# Binder variants against a putative pre-16S rRNA nuclease

The target is a putative pre-16S rRNA nuclease from a Gammaproteobacteria bacterium.

Target sequence: MNLKKILAIDFGVKRIGLAIGDSESSIATPFKTIKNNGYENCSIQIAQIVKEWRINLIVLGKPEIYSDQEVNKQIDNFGKTLKKNLNIDVIFYNEDYSSNSAQAELAMQMQAGRKKKVNKEEIDRIAATLILQSYFENEIFKRANKRTTSKD

Starting minibinder sequence: GDITAAAVERFADAAAANPGAVPEIVEELRELKRRSGVPSLATPADRALVPIRGVLLMIKGQKFQRAERAGEDTSEIKAQMRFLVRMIWDAL

Modelled complex:
Amino acid sequence: MNLKKILAIDFGVKRIGLAIGDSESSIATPFKTIKNNGYENCSIQIAQIVKEWRINLIVLGKPEIYSDQEVNKQIDNFGKTLKKNLNIDVIFYNEDYSSNSAQAELAMQMQAGRKKKVNKEEIDRIAATLILQSYFENEIFKRANKRTTSKD
Amino acid sequence: GDITAAAVERFADAAAANPGAVPEIVEELRELKRRSGVPSLATPADRALVPIRGVLLMIKGQKFQRAERAGEDTSEIKAQMRFLVRMIWDAL
Repeated sequence: MNLKKILAIDFGVKRIGLAIGDSESSIATPFKTIKNNGYENCSIQIAQIVKEWRINLIVLGKPEIYSDQEVNKQIDNFGKTLKKNLNIDVIFYNEDYSSNSAQAELAMQMQAGRKKKVNKEEIDRIAATLILQSYFENEIFKRANKRTTSKD
Repeated sequence: GDITAAAVERFADAAAANPGAVPEIVEELRELKRRSGVPSLATPADRALVPIRGVLLMIKGQKFQRAERAGEDTSEIKAQMRFLVRMIWDAL
């Protein structure tokens, strides 16, 4: 069975954004935002999501531009907590996937027709969606590239 | 090649040159597709991915520029950008 159900995580000091998708459709969807009330409490909530939605892979964003920041250390520690407490694969996704303008652009396109600005929790879910969709596009590109790179 | 290959190369180059203009570049690509008469055969799911693939193209363009300034190999980043442009074109 090659179908993977995937949860992507945008870790933040105050809030954690979640997106969900599957390897068959390769479409990422904004899912939930949870309060960051500590690694263990967050891992309990994520474990419930993993069970309910039958998640078999977690993609935790760890962008390289954070390499010298305290949040990068927190992402590492959160990843360790998830790996310890869950019985599924947890990978770090270290491609840069965020700029505020890119997240704002996607938020505007997803909200076409709304009068209100995207709130902070919605931005967190959009960031997680970018992580997961970037992961899917990289996987699709790798498969296509294997078939089409033998040239000249 | 054909008009598709020319569009992919042109618009990947444009996104690499000016990633911040990718929203405008995608609208240019949409107009070119409309004028070309090439029909869209994309599923509704493929069409729904156009906005996020545009944002990913912007991010890849920024990565391309950083790598170019650092003197690093950009060939794989550019191939990824062509792939994204092709996926957008096919969906438009």

All structures and binding outcomes here are computed predictions, and none has been measured.

## Lys60Val

The first mutant replaces Lys60, on the binder's helix 3, which only grazes the target's Glu95 and Asn138. Computed binding goes down sharply, and the starting design remains the incumbent. The mutant cannot be placed reliably on the target. Such faint contacts do not explain the loss, though the lysine's charge may suit this acidic region.

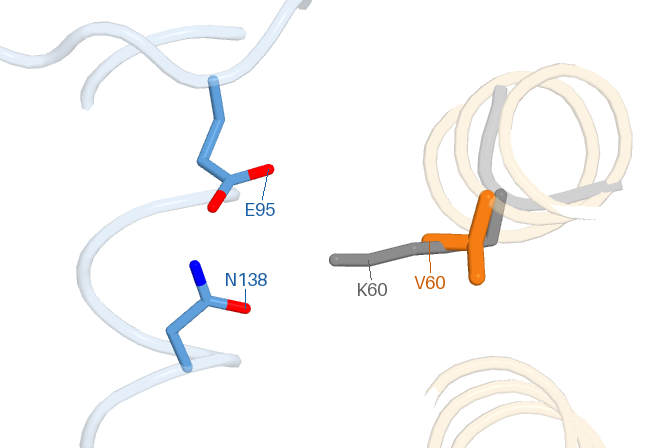
Lys60Val laid onto the earlier pose, with the old side chain gray, the new one orange, and target residues Glu95 and Asn138 blue. Throughout, dashed lines are the polar contacts of just the one model drawn; the text follows the consensus of the predictions, so the two can differ.

## Leu49Gln/Ser75Glu

The binder's Leu49, on helix 3, rests against the target's Ile27, while its Ser75, on helix 4, has no lasting target contact. With both replaced, the modelled interface deteriorates badly. Gln49 still meets Ile27, but binder Ile52 loses target Thr129 and Leu130. A polar amide may be a poor partner for isoleucine, although neither replacement is tested alone.

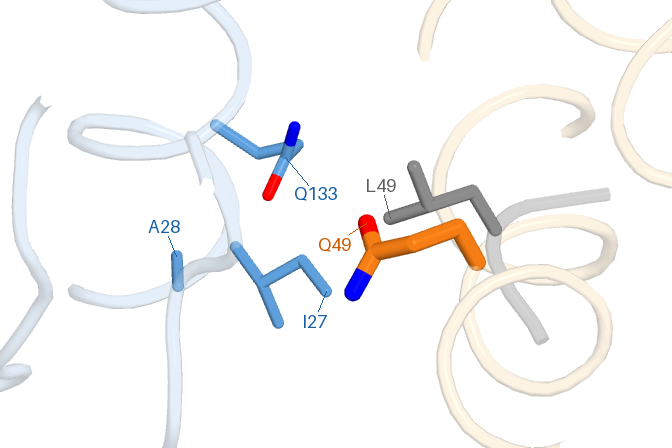
Leu49Gln with target residues Ile27, Ala28 and Gln133.

## Ala45Leu/Phe83Leu

Ala45, on binder helix 3, just brushes the target's Ile27, and Phe83, on helix 4, lies against the target's Ile140 and Phe141. This pair sends computed binding far down. Leu45 reaches Ile27, Leu83 keeps both partners and binder Glu76 gains Phe141, but binder Lys63 loses its salt bridge to target Glu95. The contacts do not show which replacement is responsible.

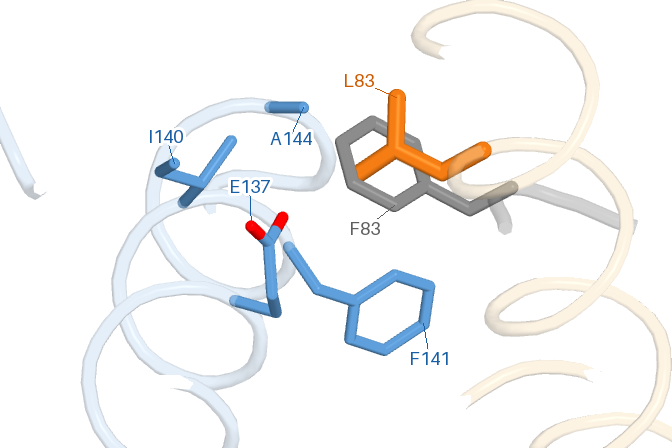
Phe83Leu with target residues Glu137, Ile140, Phe141 and Ala144.

## Arg66Ala

Alanine replaces Arg66, which forms a salt bridge from binder helix 3 to the target's Asp96. The modelled interface deteriorates severely, leaving no dependable binding arrangement. Alanine has neither the reach nor the charge for that bridge, which suggests that a long, basic side chain helps hold this end of the helix on the target.

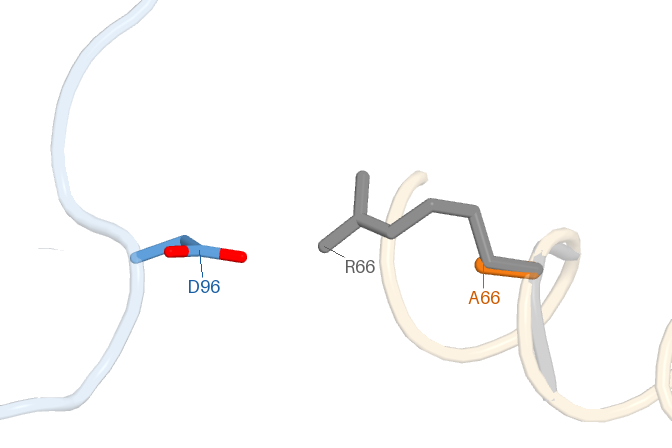
Arg66Ala laid onto the earlier pose, with target residue Asp96.

## Leu49Phe

Binder Leu49, the neighbour of target Ile27, now becomes phenylalanine. Computed binding drops steeply, and the binder finds no convincing position. Since the side chain stays hydrophobic, the ring's size or shape is the likely problem.

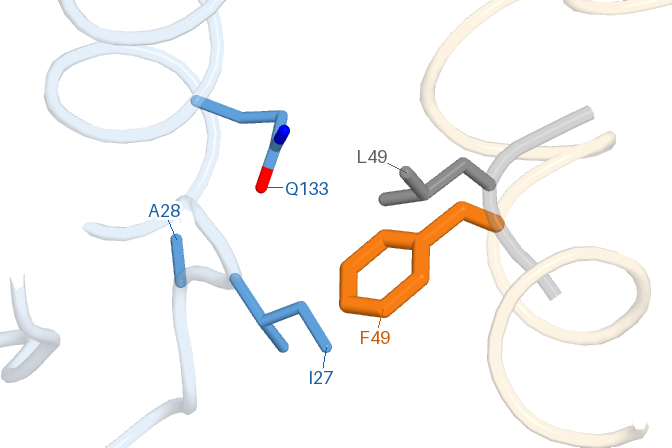
Leu49Phe with target residues Ile27, Ala28 and Gln133.

## Arg53Phe/Phe83Ser

Arg53, on binder helix 3, lies along the target's Glu137 and forms a salt bridge with it, while binder Phe83 covers target Ile140 and Phe141. Replacing both makes the modelled interface deteriorate greatly, and no trustworthy complex emerges. Removing a charge pair and a hydrophobic contact together probably undermines the hold on this target helix, but their shares cannot be separated.

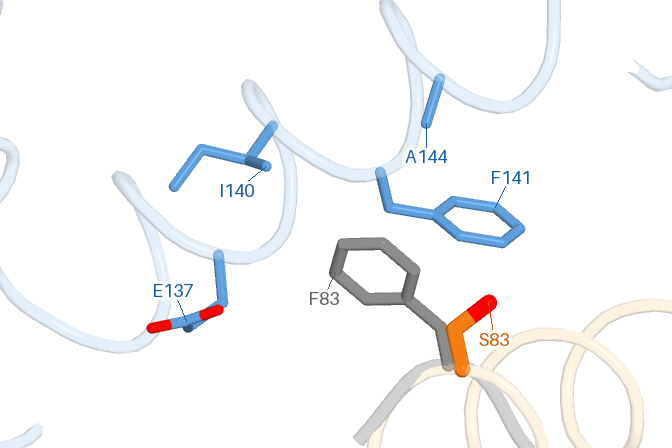
Phe83Ser laid onto the earlier pose, with target residues Glu137, Ile140 and Phe141.

## Ile59Tyr

Tyrosine replaces Ile59, on binder helix 3, which touches the target's Tyr97 and Ala102. Computed binding goes down. Tyr59 keeps Tyr97 and hydrogen-bonds to the backbone of target Ser99, but leaves Ala102. Binder Leu56 gains target Leu130, while binder Pro23 loses target Glu105 and binder Ile52 loses target Thr129 and Leu130. The rigid ring may fit awkwardly despite its hydrogen bond.

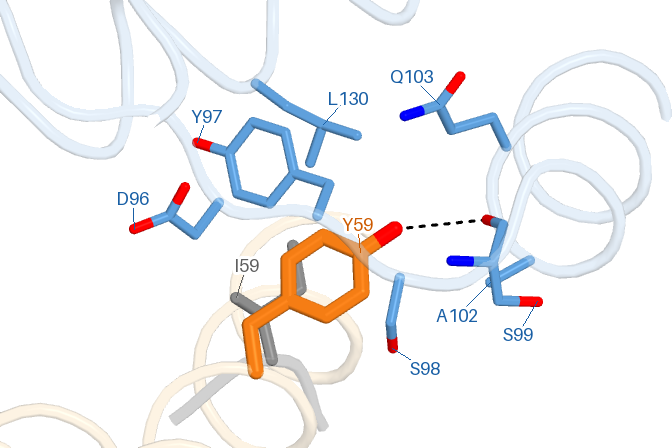
Ile59Tyr with target residues including Tyr97, Ser99 and Ala102.

## Arg53Leu/Ile59Arg

This mutant replaces the binder's Arg53, paired with target Glu137, and its Ile59, beside target Tyr97 and Ala102. The result is a large fall in computed binding, so the starting design is still the incumbent. The mutant's placement is too uncertain to give contacts. Leaving Glu137 without a basic partner may contribute, as may the new charge at binder position 59.

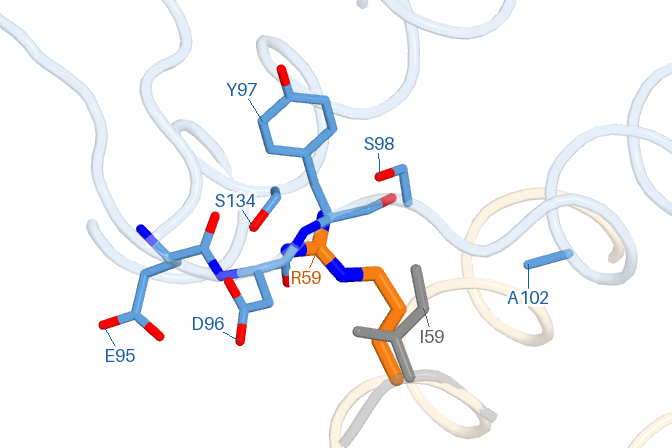
Ile59Arg laid onto the earlier pose, with target residues including Asp96, Tyr97 and Ala102.

## Ile59Gln

Glutamine now takes the place of binder Ile59, next to target Tyr97 and Ala102. The modelled interface improves, and this mutant becomes the incumbent.

Gln59 lies along the target's Asp96, Tyr97 and Ser98 and hydrogen-bonds to the Asp96 backbone. Binder Ile52 gains target Met110. Binder Pro23 and Ile52 lose the same contacts as with tyrosine, so those losses do not explain the difference. A slim, flexible amide probably suits the exposed backbone of this target strand better than isoleucine or a ring does.

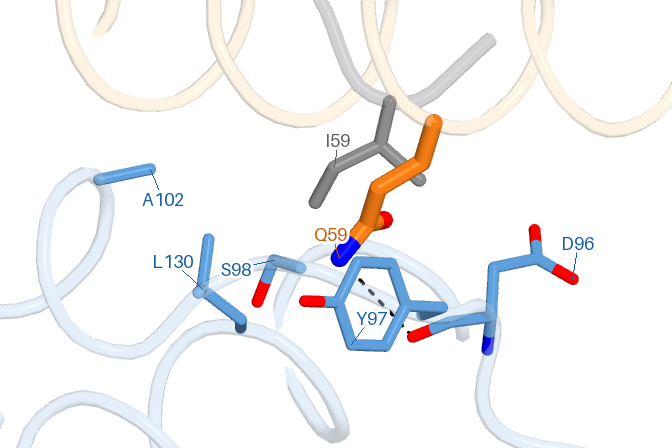
Ile59Gln with target residues including Asp96, Tyr97 and Ser98.

## Val55Ile

In the new incumbent, Val55 on binder helix 3 sits against the target's Leu106 and Leu130. Lengthening it to isoleucine brings computed binding down. Ile55 keeps both leucines and adds target Gln103 and Ala107, and binder Pro23 and Pro51 reach target Met110. However, binder Ile52 loses Leu106 and Met110, and binder Gln59 no longer lies against target Asp96. The extra carbon seems to gain contacts at its neighbours' expense.

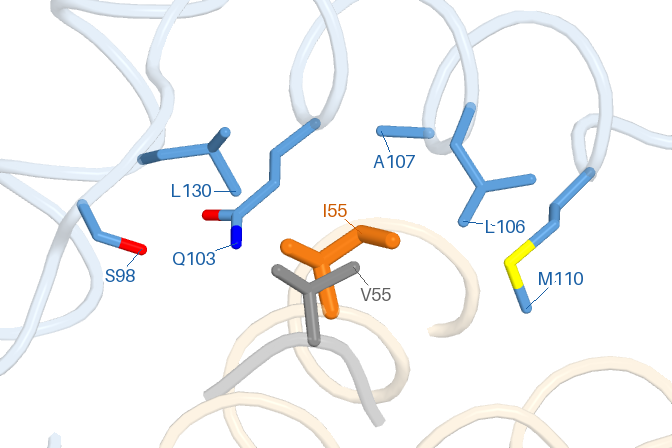
Val55Ile with target residues including Gln103, Leu106, Ala107 and Leu130.

## Asp46Val/Met87Arg

Asp46, on binder helix 3, makes no consistent target contact, and Met87, on helix 4, only skims the target's Glu137. Computed binding goes up, and both replacements join Gln59 in the incumbent.

Arg87 forms a salt bridge with Glu137, giving it a second basic partner beside binder Arg53, while Val46 lightly brushes target Ile27. Binder Pro51 gains target Leu106, and binder Arg66 gains target Ile65. The bridge is a plausible cause, but removing an acid near a hydrophobic residue could also help, and no mutant separates the two.

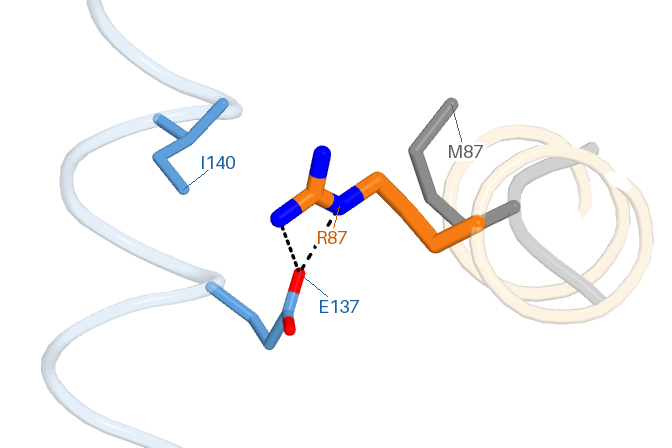
Met87Arg with target residues Glu137 and Ile140.

## Gln62Glu

Glutamate replaces Gln62, on binder helix 3, which has only marginal contact with the target's Tyr97. Computed binding is about the same, and the incumbent stays. Glu62 hydrogen-bonds to target Ser98, and binder Lys63 settles against target Asp96. Meanwhile, binder Gln59 loses its backbone hydrogen bond and binder Ile52 loses target Met110, so the gains and losses may cancel.

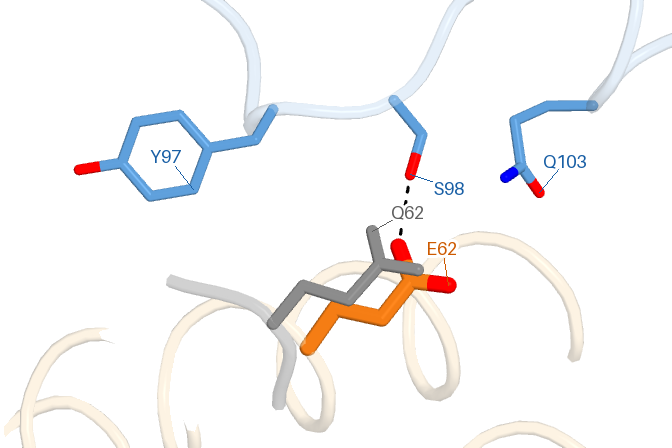
Gln62Glu with target residues Tyr97, Ser98 and Gln103.

## Glu76Lys

This replacement reverses the charge of Glu76, which leans from binder helix 4 onto the target's Phe141. The modelled interface holds roughly steady, and the lysine is not kept. Lys76 has no persistent target contact, suggesting that the glutamate's touch on Phe141 contributes little.

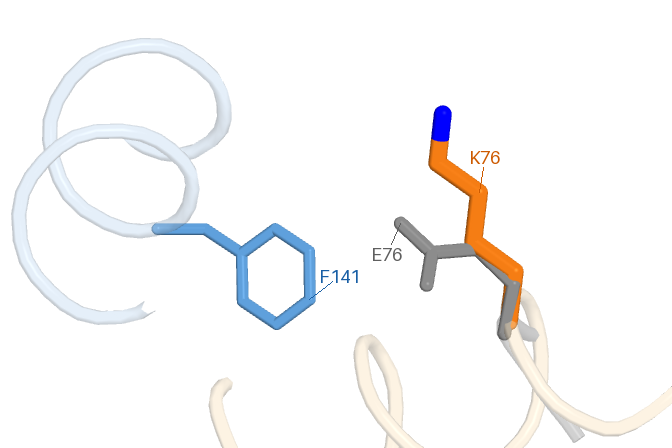
Glu76Lys with target residue Phe141.

## Gln62Leu/Phe83Ile

Binder Gln62 grazes target Tyr97, and in the incumbent binder Phe83 spans target Glu137, Ile140 and Phe141. When both become aliphatic, the modelled interface deteriorates sharply. The binder shifts, with Leu62 making no stable contact and Ile83 retaining only Phe141. Binder Ile52 loses target Leu106 and Met110, and binder Arg53 no longer lies along Glu137. Branched isoleucine may cover the patch poorly, though Leu62 could share the blame.

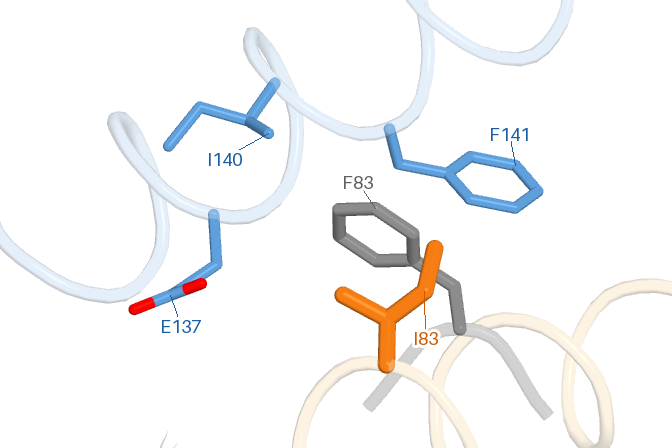
Phe83Ile with target residues Glu137, Ile140 and Phe141.

## Leu56Ile

Leu56, on binder helix 3, rests on the target's Gln133 and Ser134. Exchanging it for its isomer leaves computed binding essentially unchanged, and the incumbent keeps leucine. Ile56 holds both partners, although binder Lys60 loses a salt bridge to target Asp96 and binder Phe83 loses target Glu137. The site appears to accept either branching pattern.

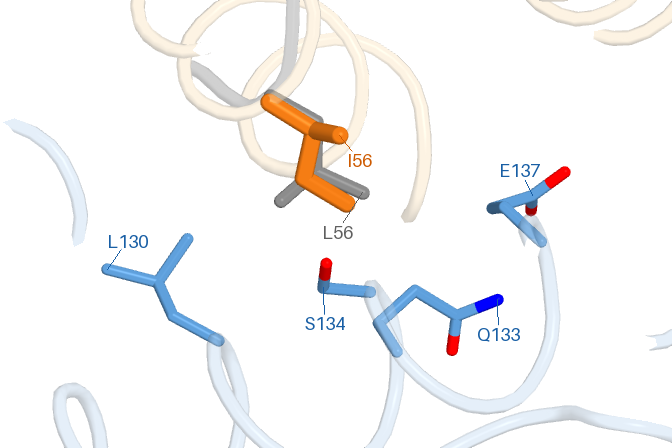
Leu56Ile with target residues Leu130, Gln133, Ser134 and Glu137.

## Gln59Arg/Phe83Leu

This mutant replaces binder Gln59, which touches target Asp96 and Tyr97 and bonds to the Asp96 backbone, and binder Phe83, over target Glu137, Ile140 and Phe141. Computed binding stays about level, and neither replacement is carried forward.

Arg59 keeps Tyr97 and hydrogen-bonds to target Gln103, while Leu83 keeps Ile140 and Phe141. Target Met110 passes from binder Ile52 to binder Pro23 and Val26, target Leu106 loses binder Pro51 and Ile52, and binder Val46 closes on target Ile27. The new contacts may compensate for the old, so leucine at binder position 83 seems tolerable in some settings.

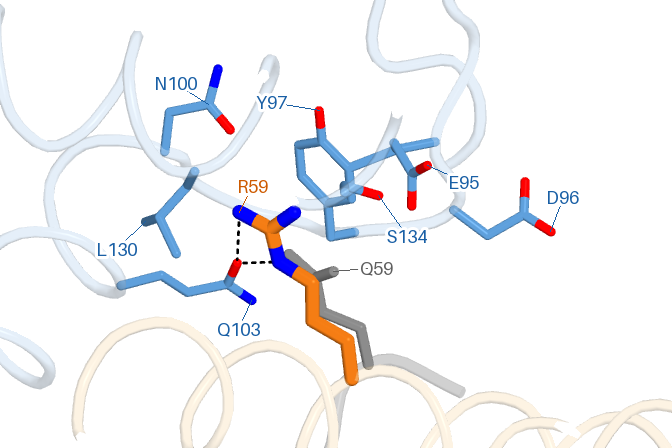
Gln59Arg with target residues including Asp96, Tyr97 and Gln103.

## Ala45Arg/Arg53Leu

Binder Ala45 scarcely reaches target Ile27, and binder Arg53 holds its salt bridge to target Glu137. With both replaced, the modelled interface neither improves nor deteriorates appreciably, and the incumbent stands. Arg45 lies against Ile27, and Leu53 touches Glu137 without the bridge. Binder Arg87 now also rests against Glu137 and may cover for the missing charge. That would fit the heavy losses when Arg53 is replaced without Arg87 present, though each of those mutants carries a second replacement too.

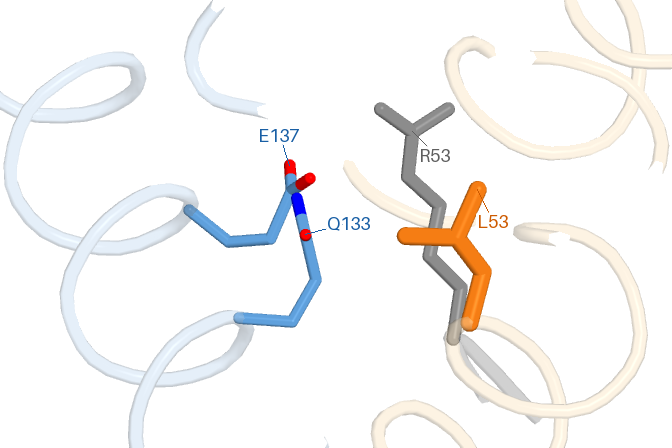
Arg53Leu with target residues Gln133 and Glu137.

## Asp46Val/Ile59Gln/Met87Arg

The best design overall carries these three replacements. Its computed binding is far above that of the start, and its interface is predicted with confidence.

Final sequence: GDITAAAVERFADAAAANPGAVPEIVEELRELKRRSGVPSLATPAVRALVPIRGVLLMQKGQKFQRAERAGEDTSEIKAQMRFLVRRIWDAL

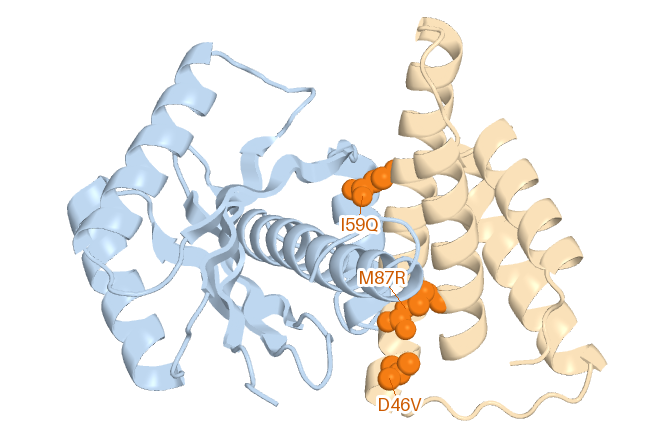
The whole final complex, with the target pale blue, the binder pale orange and the Asp46Val/Ile59Gln/Met87Arg side chains as orange spheres.

## What the predictions favor

Around the target's Asp96 and Tyr97, the predictions favor flexible polar and basic side chains on binder helix 3. Glutamine at position 59 reaches the strand's backbone and does better than isoleucine or tyrosine. In the final design, binder Lys60 and Lys63 form salt bridges with Asp96, and binder Arg66 lies against target Ile65. Short, uncharged replacements at 60 and 66 are best avoided.

Along the rest of that helix, they favor closely sized aliphatic residues. Binder Leu49 meets target Ile27 and Gln133, binder Pro51, Ile52 and Val55 together cover target Leu106, Met110 and Leu130, and binder Leu56 meets target Gln133 and Ser134. Isoleucine is tolerated at 56, but phenylalanine at 49 or isoleucine at 55 lowers computed binding.

At the target's Glu137, they favor at least one basic partner, and the final binder supplies both Arg53 and Arg87. The nearby target residues Ile140 and Phe141 suit a large hydrophobic side chain at binder position 83. Phenylalanine is the safest choice there: leucine gives mixed results, and serine and isoleucine appear only in much poorer double mutants. Binder positions 62 and 76 each tolerate a change of charge, with no predicted benefit.